Student: The target is a DUF5666 domain-containing protein: MAVRDQNLETAGAVLATFKVHQTGGEDDLTDDDIGKAISIVGDYEVGLGSDGDVLLGKLIDLSLTDADSGSRVATVQVGGIMTLSVAATVPSVGDRVVVNGSGAVKQAPALAGNDPAGGNVARGTVIDVNGTSEVTLILN

The starting minibinder is: QTYKERLLKVIAATRPAEEVVIRELKANGGDLEALSPEGMEKPMEVDRAMMRFWAQAQRKKAQQ

Structure prediction before any mutation:
Amino acid sequence: MAVRDQNLETAGAVLATFKVHQTGGEDDLTDDDIGKAISIVGDYEVGLGSDGDVLLGKLIDLSLTDADSGSRVATVQVGGIMTLSVAATVPSVGDRVVVNGSGAVKQAPALAGNDPAGGNVARGTVIDVNGTSEVTLILN
Amino acid sequence: QTYKERLLKVIAATRPAEEVVIRELKANGGDLEALSPEGMEKPMEVDRAMMRFWAQAQRKKAQQ
């Protein structure tokens, strides 16, 4: 179940759960990845994604390994205000972001005239930039 | 249609509303309290669409 706090001062956190994707029989995410930027890598499955992929949200928690599937469940903050690590190119306030594929976000590419309908798949709007290390953004 | 494709369609459909708040945040330096009435309402349209998307996804998982 997704939950949102509707207070504008907190911008409400929305949480959703996903299976952790496995590559070569190994989980794509471990406990060291809590707090990182997450993307979709399969049907109801998450991982760090590839450079330029849509930002799904911030990894909040991981379950124990499920005995039947051998995989874990990720709790991802998919809405609200969050702070994430940043990579080049560092976004500015008002920019949208994409994941870099290594747990950070970066400035989303500008739409070009040749982009397909729906174009840039960026979400999240930057509201604060902390040097070159972190950004705070709002995900609607 | 895959889960990712459904998410990207909602993102695309809500982009015009999101662009309103993006313009205001660029102009005011990220000040959420300085948003105009339109700059406050358009993000709520996006939020409602995304909440419907998250709720629909939960129902589809429960049907497995």

Tutor: All structures and outcomes here come from prediction, and no affinity is measured.

Student: What does the first trial, K to R at position 26 of the binder, do?

Tutor: Predicted binding is essentially unchanged. In helix 1, either side chain rests against the target's G94 and forms a salt bridge with its D95, so either positive group seems to serve. The starting design remains the parent sequence, the best so far, on which each trial builds.

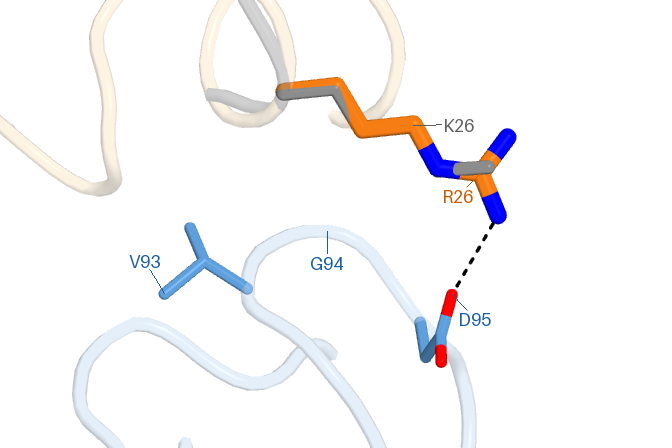
K to R at position 26, with the old side chain gray, the new one orange and target residues V93, G94 and D95 blue. Throughout, dashed lines are the polar contacts of just the one model drawn; the text follows the consensus of the predictions, so the two can differ.

Student: What about L to M at position 8?

Tutor: Computed binding stays about level, so the parent sequence stands. Methionine meets the target's V54 and V121 from helix 1 just as leucine does, as might be expected for hydrophobic side chains of similar size.

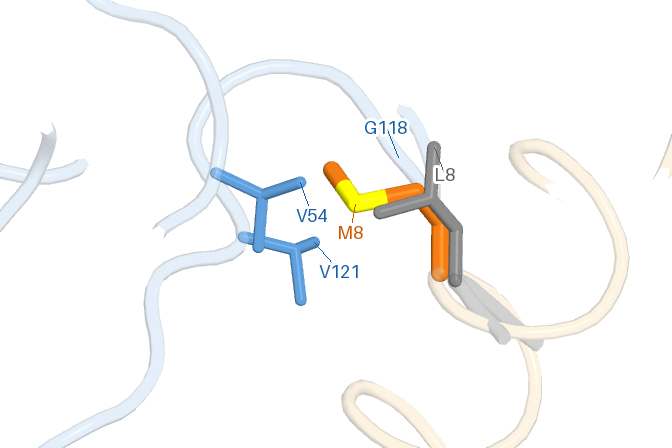
L to M at position 8, beside target V54, G118 and V121.

Student: And T to E at position 2, Y to M at position 3 and L to W at position 8 together?

Tutor: That variant is far inferior by the score and is dropped. It has no reliable placement on the target. In the parent sequence, binder Y3 lies against the target's F18, I40, D43 and Y44, while binder T2 only grazes D43. Crowding by tryptophan or repulsion between glutamate and D43 could contribute, but the mutations cannot be separated.

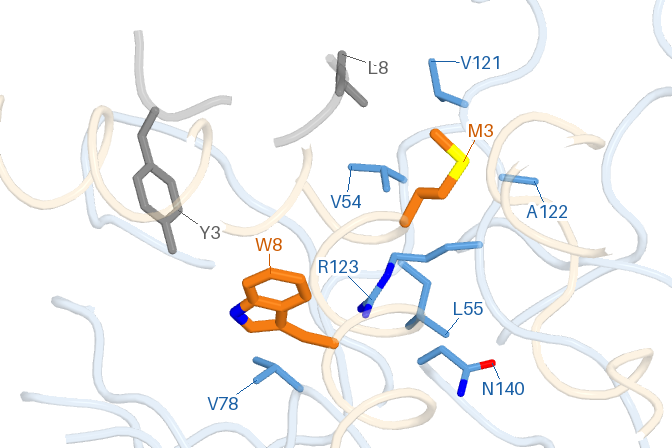
Y to M at position 3 and L to W at position 8, overlaid on the earlier pose near target V54, V121 and R123.

Student: How does G to F at position 29 fare?

Tutor: Computed binding goes down sharply, so glycine stays. This loop residue only brushes the target's V93 and I127, yet with phenylalanine no dependable complex is predicted. Glycine allows backbone shapes that other residues resist, so the loop may need that freedom, or may lack room for a ring.

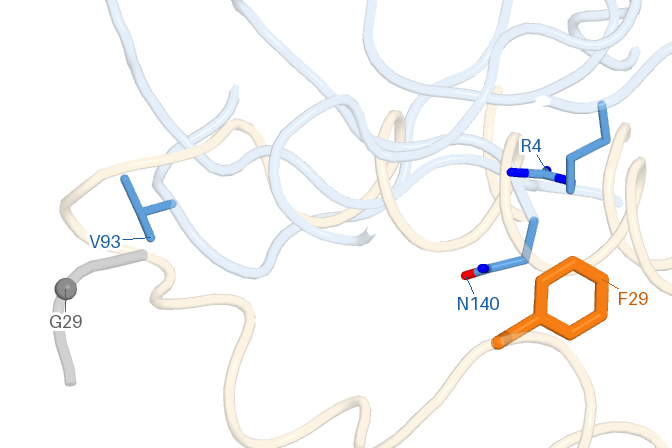
G to F at position 29, overlaid on the earlier pose with target R4, V93 and N140.

Student: What follows from I to V at position 11, A to I at position 57 and Q to Y at position 58?

Tutor: Predicted binding is greatly reduced, the binder's placement becomes uncertain, and none is kept. Beforehand, binder I11 touches the target's R123, and binder Q58 has no steady partner. Binder A57, in helix 2, sits against the target's Y44 and hydrogen bonds to it through the backbone. Isoleucine might crowd that spot, though this trial does not isolate it.

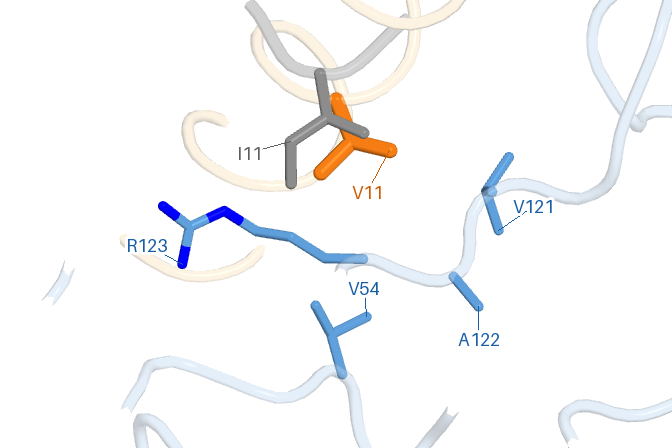
I to V at position 11, with target V54, V121 and R123.

Student: What about W to F at position 54 with K to E at position 60?

Tutor: The pair is computed to be favorable and enters the parent sequence. In helix 2, phenylalanine keeps tryptophan's contacts with the target's L56 and V78 and adds F18, so the smaller ring may fit this hydrophobic patch better. Binder K60 skims the target's Y44, whereas E60 has no steady contact. Binder Q58 also gains a hydrogen bond to target T17, although some polar contacts elsewhere lapse. Neither mutation can take sole credit.

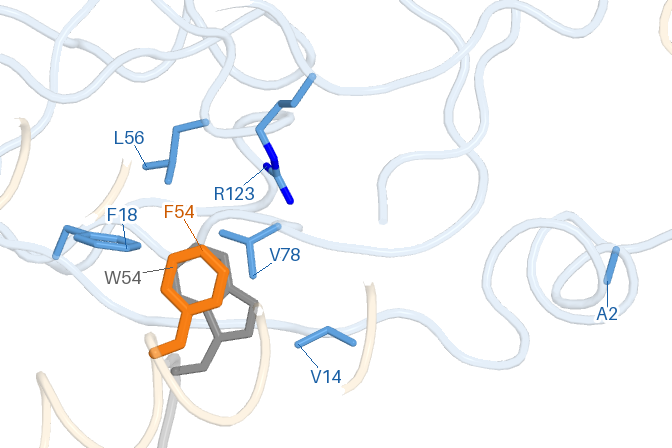
W to F at position 54, among target F18, L56 and V78.

Student: What happens with R to E at position 15?

Tutor: Predicted binding is much reduced, and arginine is retained. Binder R15, in helix 1, lies against the target's R96 despite their like charges. Reversing the charge looks attractive, yet glutamate leaves no trustworthy bound structure. Perhaps the packing of arginine's long side chain matters more than its charge.

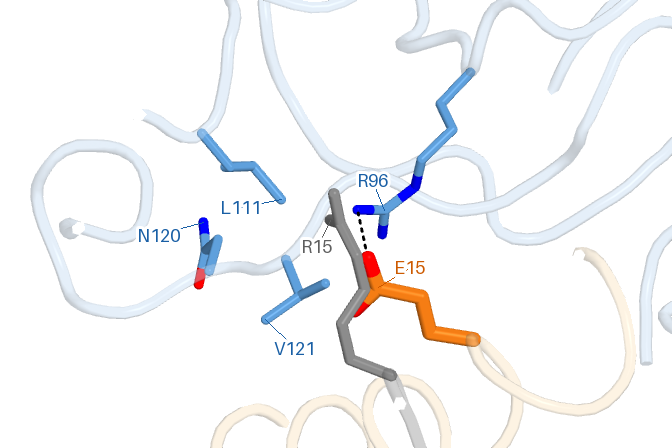
R to E at position 15, near target R96 and L111.

Student: And I to V at position 11 on its own?

Tutor: It is about neutral by the score, and isoleucine stays. Valine still reaches the target's R123 and also touches V121. This suggests that the earlier triple containing it suffers from its other mutations, although the parent sequence now differs.

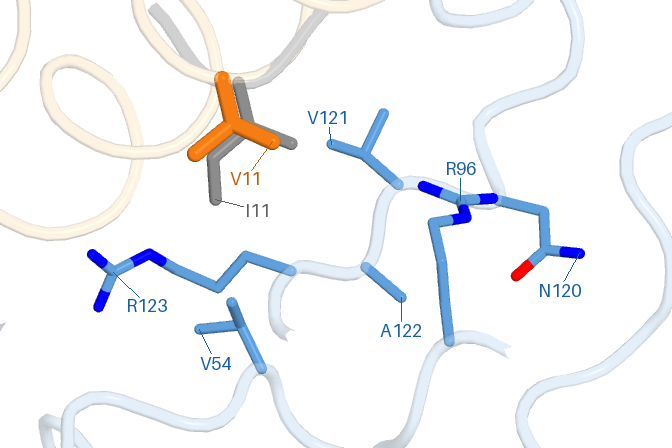
I to V at position 11, beside target V121, A122 and R123.

Student: What does T to N at position 2 do?

Tutor: Computed binding goes down, so threonine remains. Either residue, in the binder's opening loop, only grazes the target's D43, so local contacts do not explain the result. Farther away, hydrogen bonds around the target's Y44 and T17 rearrange.

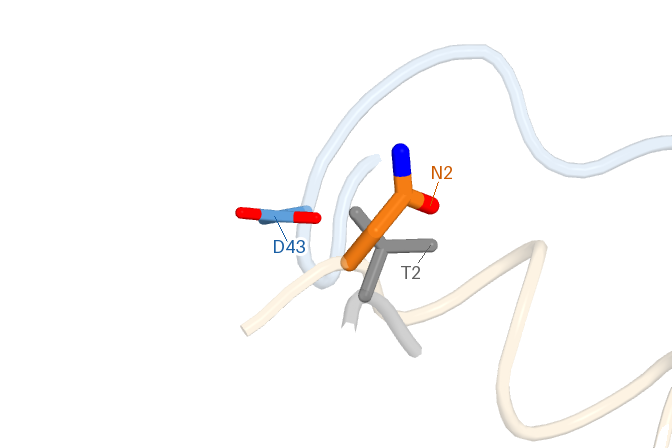
T to N at position 2, with target D43.

Student: How about V to L at position 46?

Tutor: Leucine is inferior by the score and is set aside. Both residues contact the target's N140 from helix 2. The more compact valine may fit better, but the contacts show no difference.

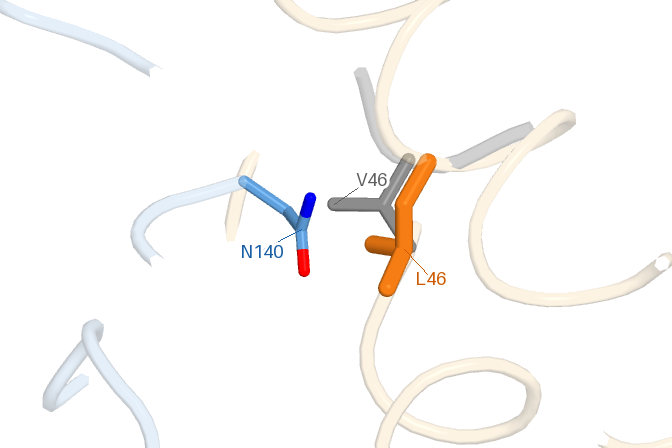
V to L at position 46, with target N140.

Student: And M to G at position 50?

Tutor: That is computed to be strongly unfavorable, and methionine stays. Binder M50 leans on the target's N140, while the glycine variant cannot be placed with confidence. Removing the side chain probably costs packing, and glycine's flexibility may also loosen helix 2.

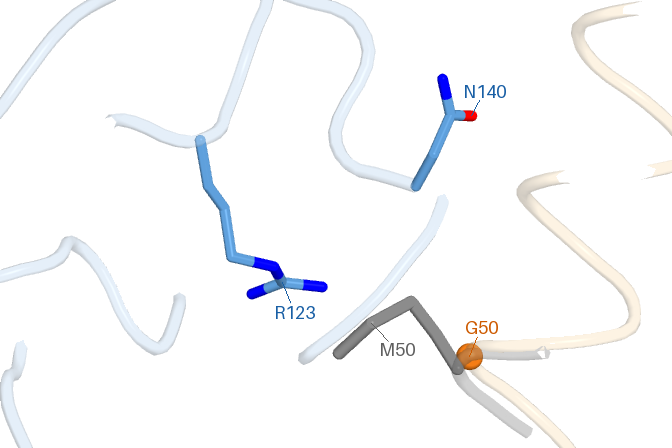
M to G at position 50, near target R123 and N140.

Student: What comes of Y to L at position 3?

Tutor: Predicted binding is improved, giving a new parent sequence. Leucine gives up tyrosine's packing against the target's F18 and D43, but keeps I40, Y44 and the backbone hydrogen bond to D43. In helix 2, binder Q58 gains contact with target A16 and the T17 backbone, and binder E60 hydrogen bonds to target Y44. A smaller hydrophobic residue may let the neighboring helix settle better.

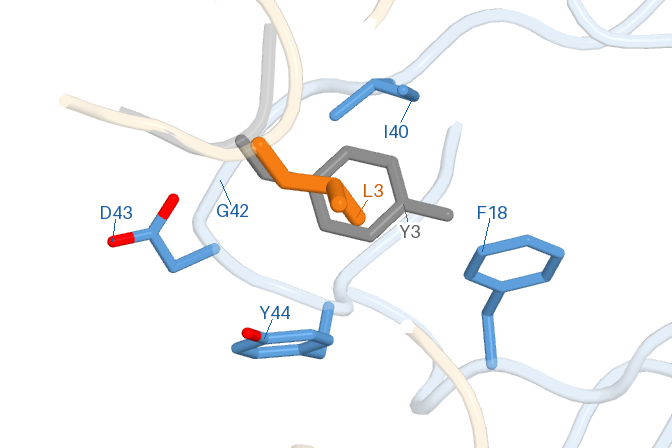
Y to L at position 3, among target F18, I40, D43 and Y44.

Student: What about Q to W at position 64?

Tutor: Predicted binding is reduced, so glutamine is kept. At the binder's tip, tryptophan preserves the contact with the target's Y44 and adds K19, but binder K61 loses its hold on Y44. The large ring may displace a more useful contact.

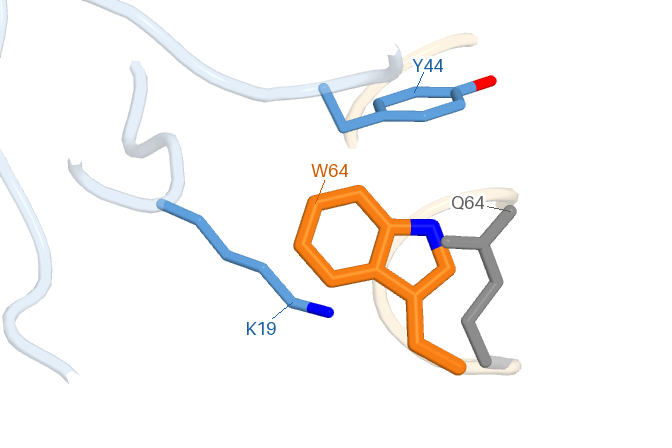
Q to W at position 64, beside target K19 and Y44.

Student: How does D to R at position 47 compare?

Tutor: Computed binding goes up, and arginine joins the parent sequence. Like aspartate, it hydrogen bonds to the target's N140 from helix 2, but it also rests against that residue, so its reach may help. Binder E18 trades its salt bridge with target R96 for a hydrogen bond to N140, and binder M51 regains contact with target V14.

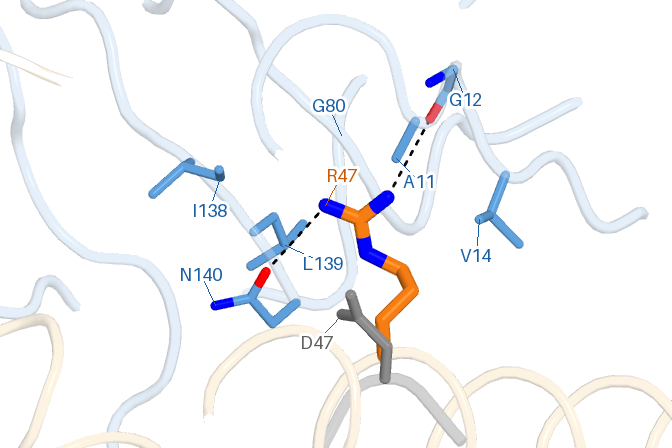
D to R at position 47, with target G12, V14 and N140.

Student: What about L to K at position 3, R to A at position 15 and E to T at position 33?

Tutor: Computed binding goes far down, with no credible bound arrangement, and all are discarded. Lysine puts a charge where binder L3 meets the target's I40 and Y44, and alanine removes most of the side chain touching target R96 and L111. Either could be costly. Binder E33, in a loop, hardly reaches target R4, but its mutation cannot be ruled out.

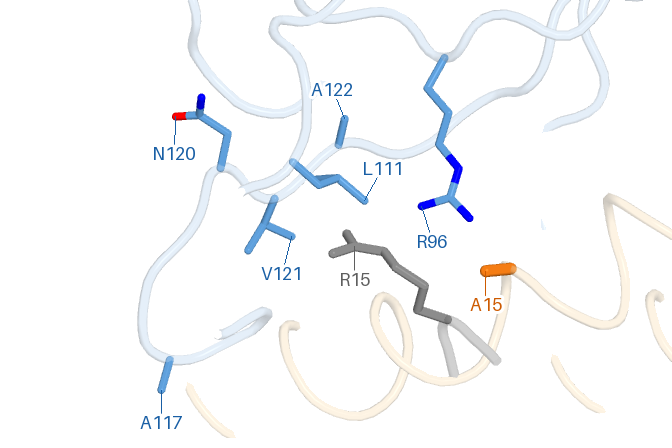
R to A at position 15, near target R96 and L111.

Student: And L to E at position 8?

Tutor: Predicted binding is about unchanged, and leucine stays. Glutamate keeps the target's V121 and loses V54, which binder I11 now touches. Since methionine is also tolerated, this position may be exposed enough for a charge to reach water.

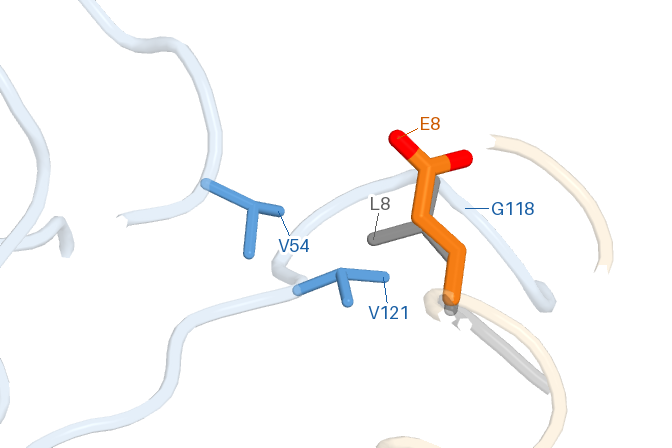
L to E at position 8, beside target V54, G118 and V121.

Student: What happens with R to Y at position 15, M to R at position 40 and P to H at position 43?

Tutor: This variant is superior by the score and is carried forward. Tyrosine keeps the target's R96 and L111, adds P116 and removes the like-charge pairing. In helix 2, histidine replaces proline's contact with target L8 by touching T10 and I138 and hydrogen bonding to N140 and the T10 backbone. Binder R40 loses methionine's contact with target N7. Positions 15 and 43 both look helpful, but neither is isolated.

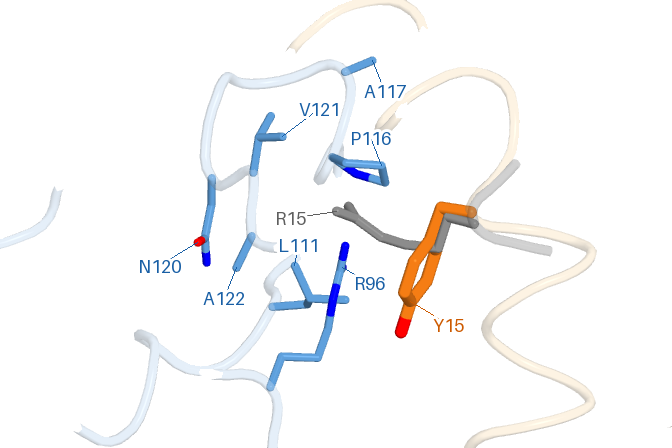
R to Y at position 15, among target R96, L111 and P116.

Student: Which design is best overall?

Tutor: That last variant, whose predicted binding is greatly improved over the start: QTLKERLLKVIAATYPAEEVVIRELKANGGDLEALSPEGREKHMEVRRAMMRFFAQAQREKAQQ

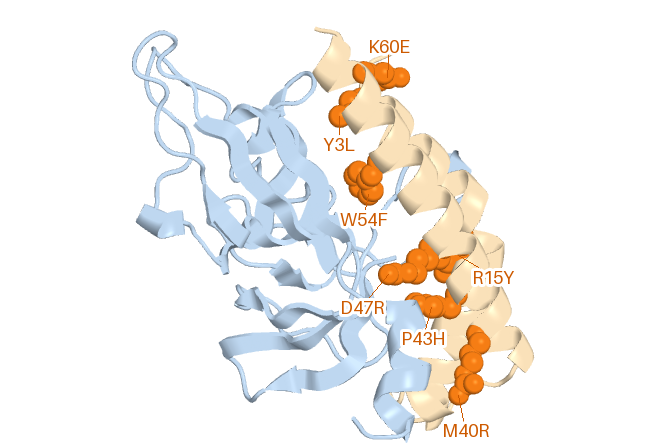
The whole final complex, with the target pale blue, the binder pale orange and side chains that differ from the start as orange spheres.

Student: So what does this target want from a binder?

Tutor: The predictions favor moderately sized hydrophobic side chains on its nonpolar patches: leucine at position 3 against the target's I40 and Y44, and phenylalanine at 54 against its F18, L56 and V78. Near the target's T10, G12 and N140, they favor residues that both pack and hydrogen bond, namely histidine at 43 and arginine at 47, which in the final complex bonds to the G12 backbone. Valine at 46 and methionine at 50 are worth keeping against N140, and tyrosine at 15 appears to suit the target's R96, L111 and P116. Support for binder Y15, H43 and F54 comes only from combined mutations. Polar binder residues Q58, E60 and K61 supply modelled hydrogen bonds around target T17 and Y44.

Binder positions 8, 11 and 26 tolerate the single mutations tried. The predictions disfavor glutamate at 15, glycine at 50 and phenylalanine at 29 most strongly, followed by asparagine at 2, leucine at 46 and tryptophan at 64. Extra bulk or an opposite charge alone does not ensure better predicted binding.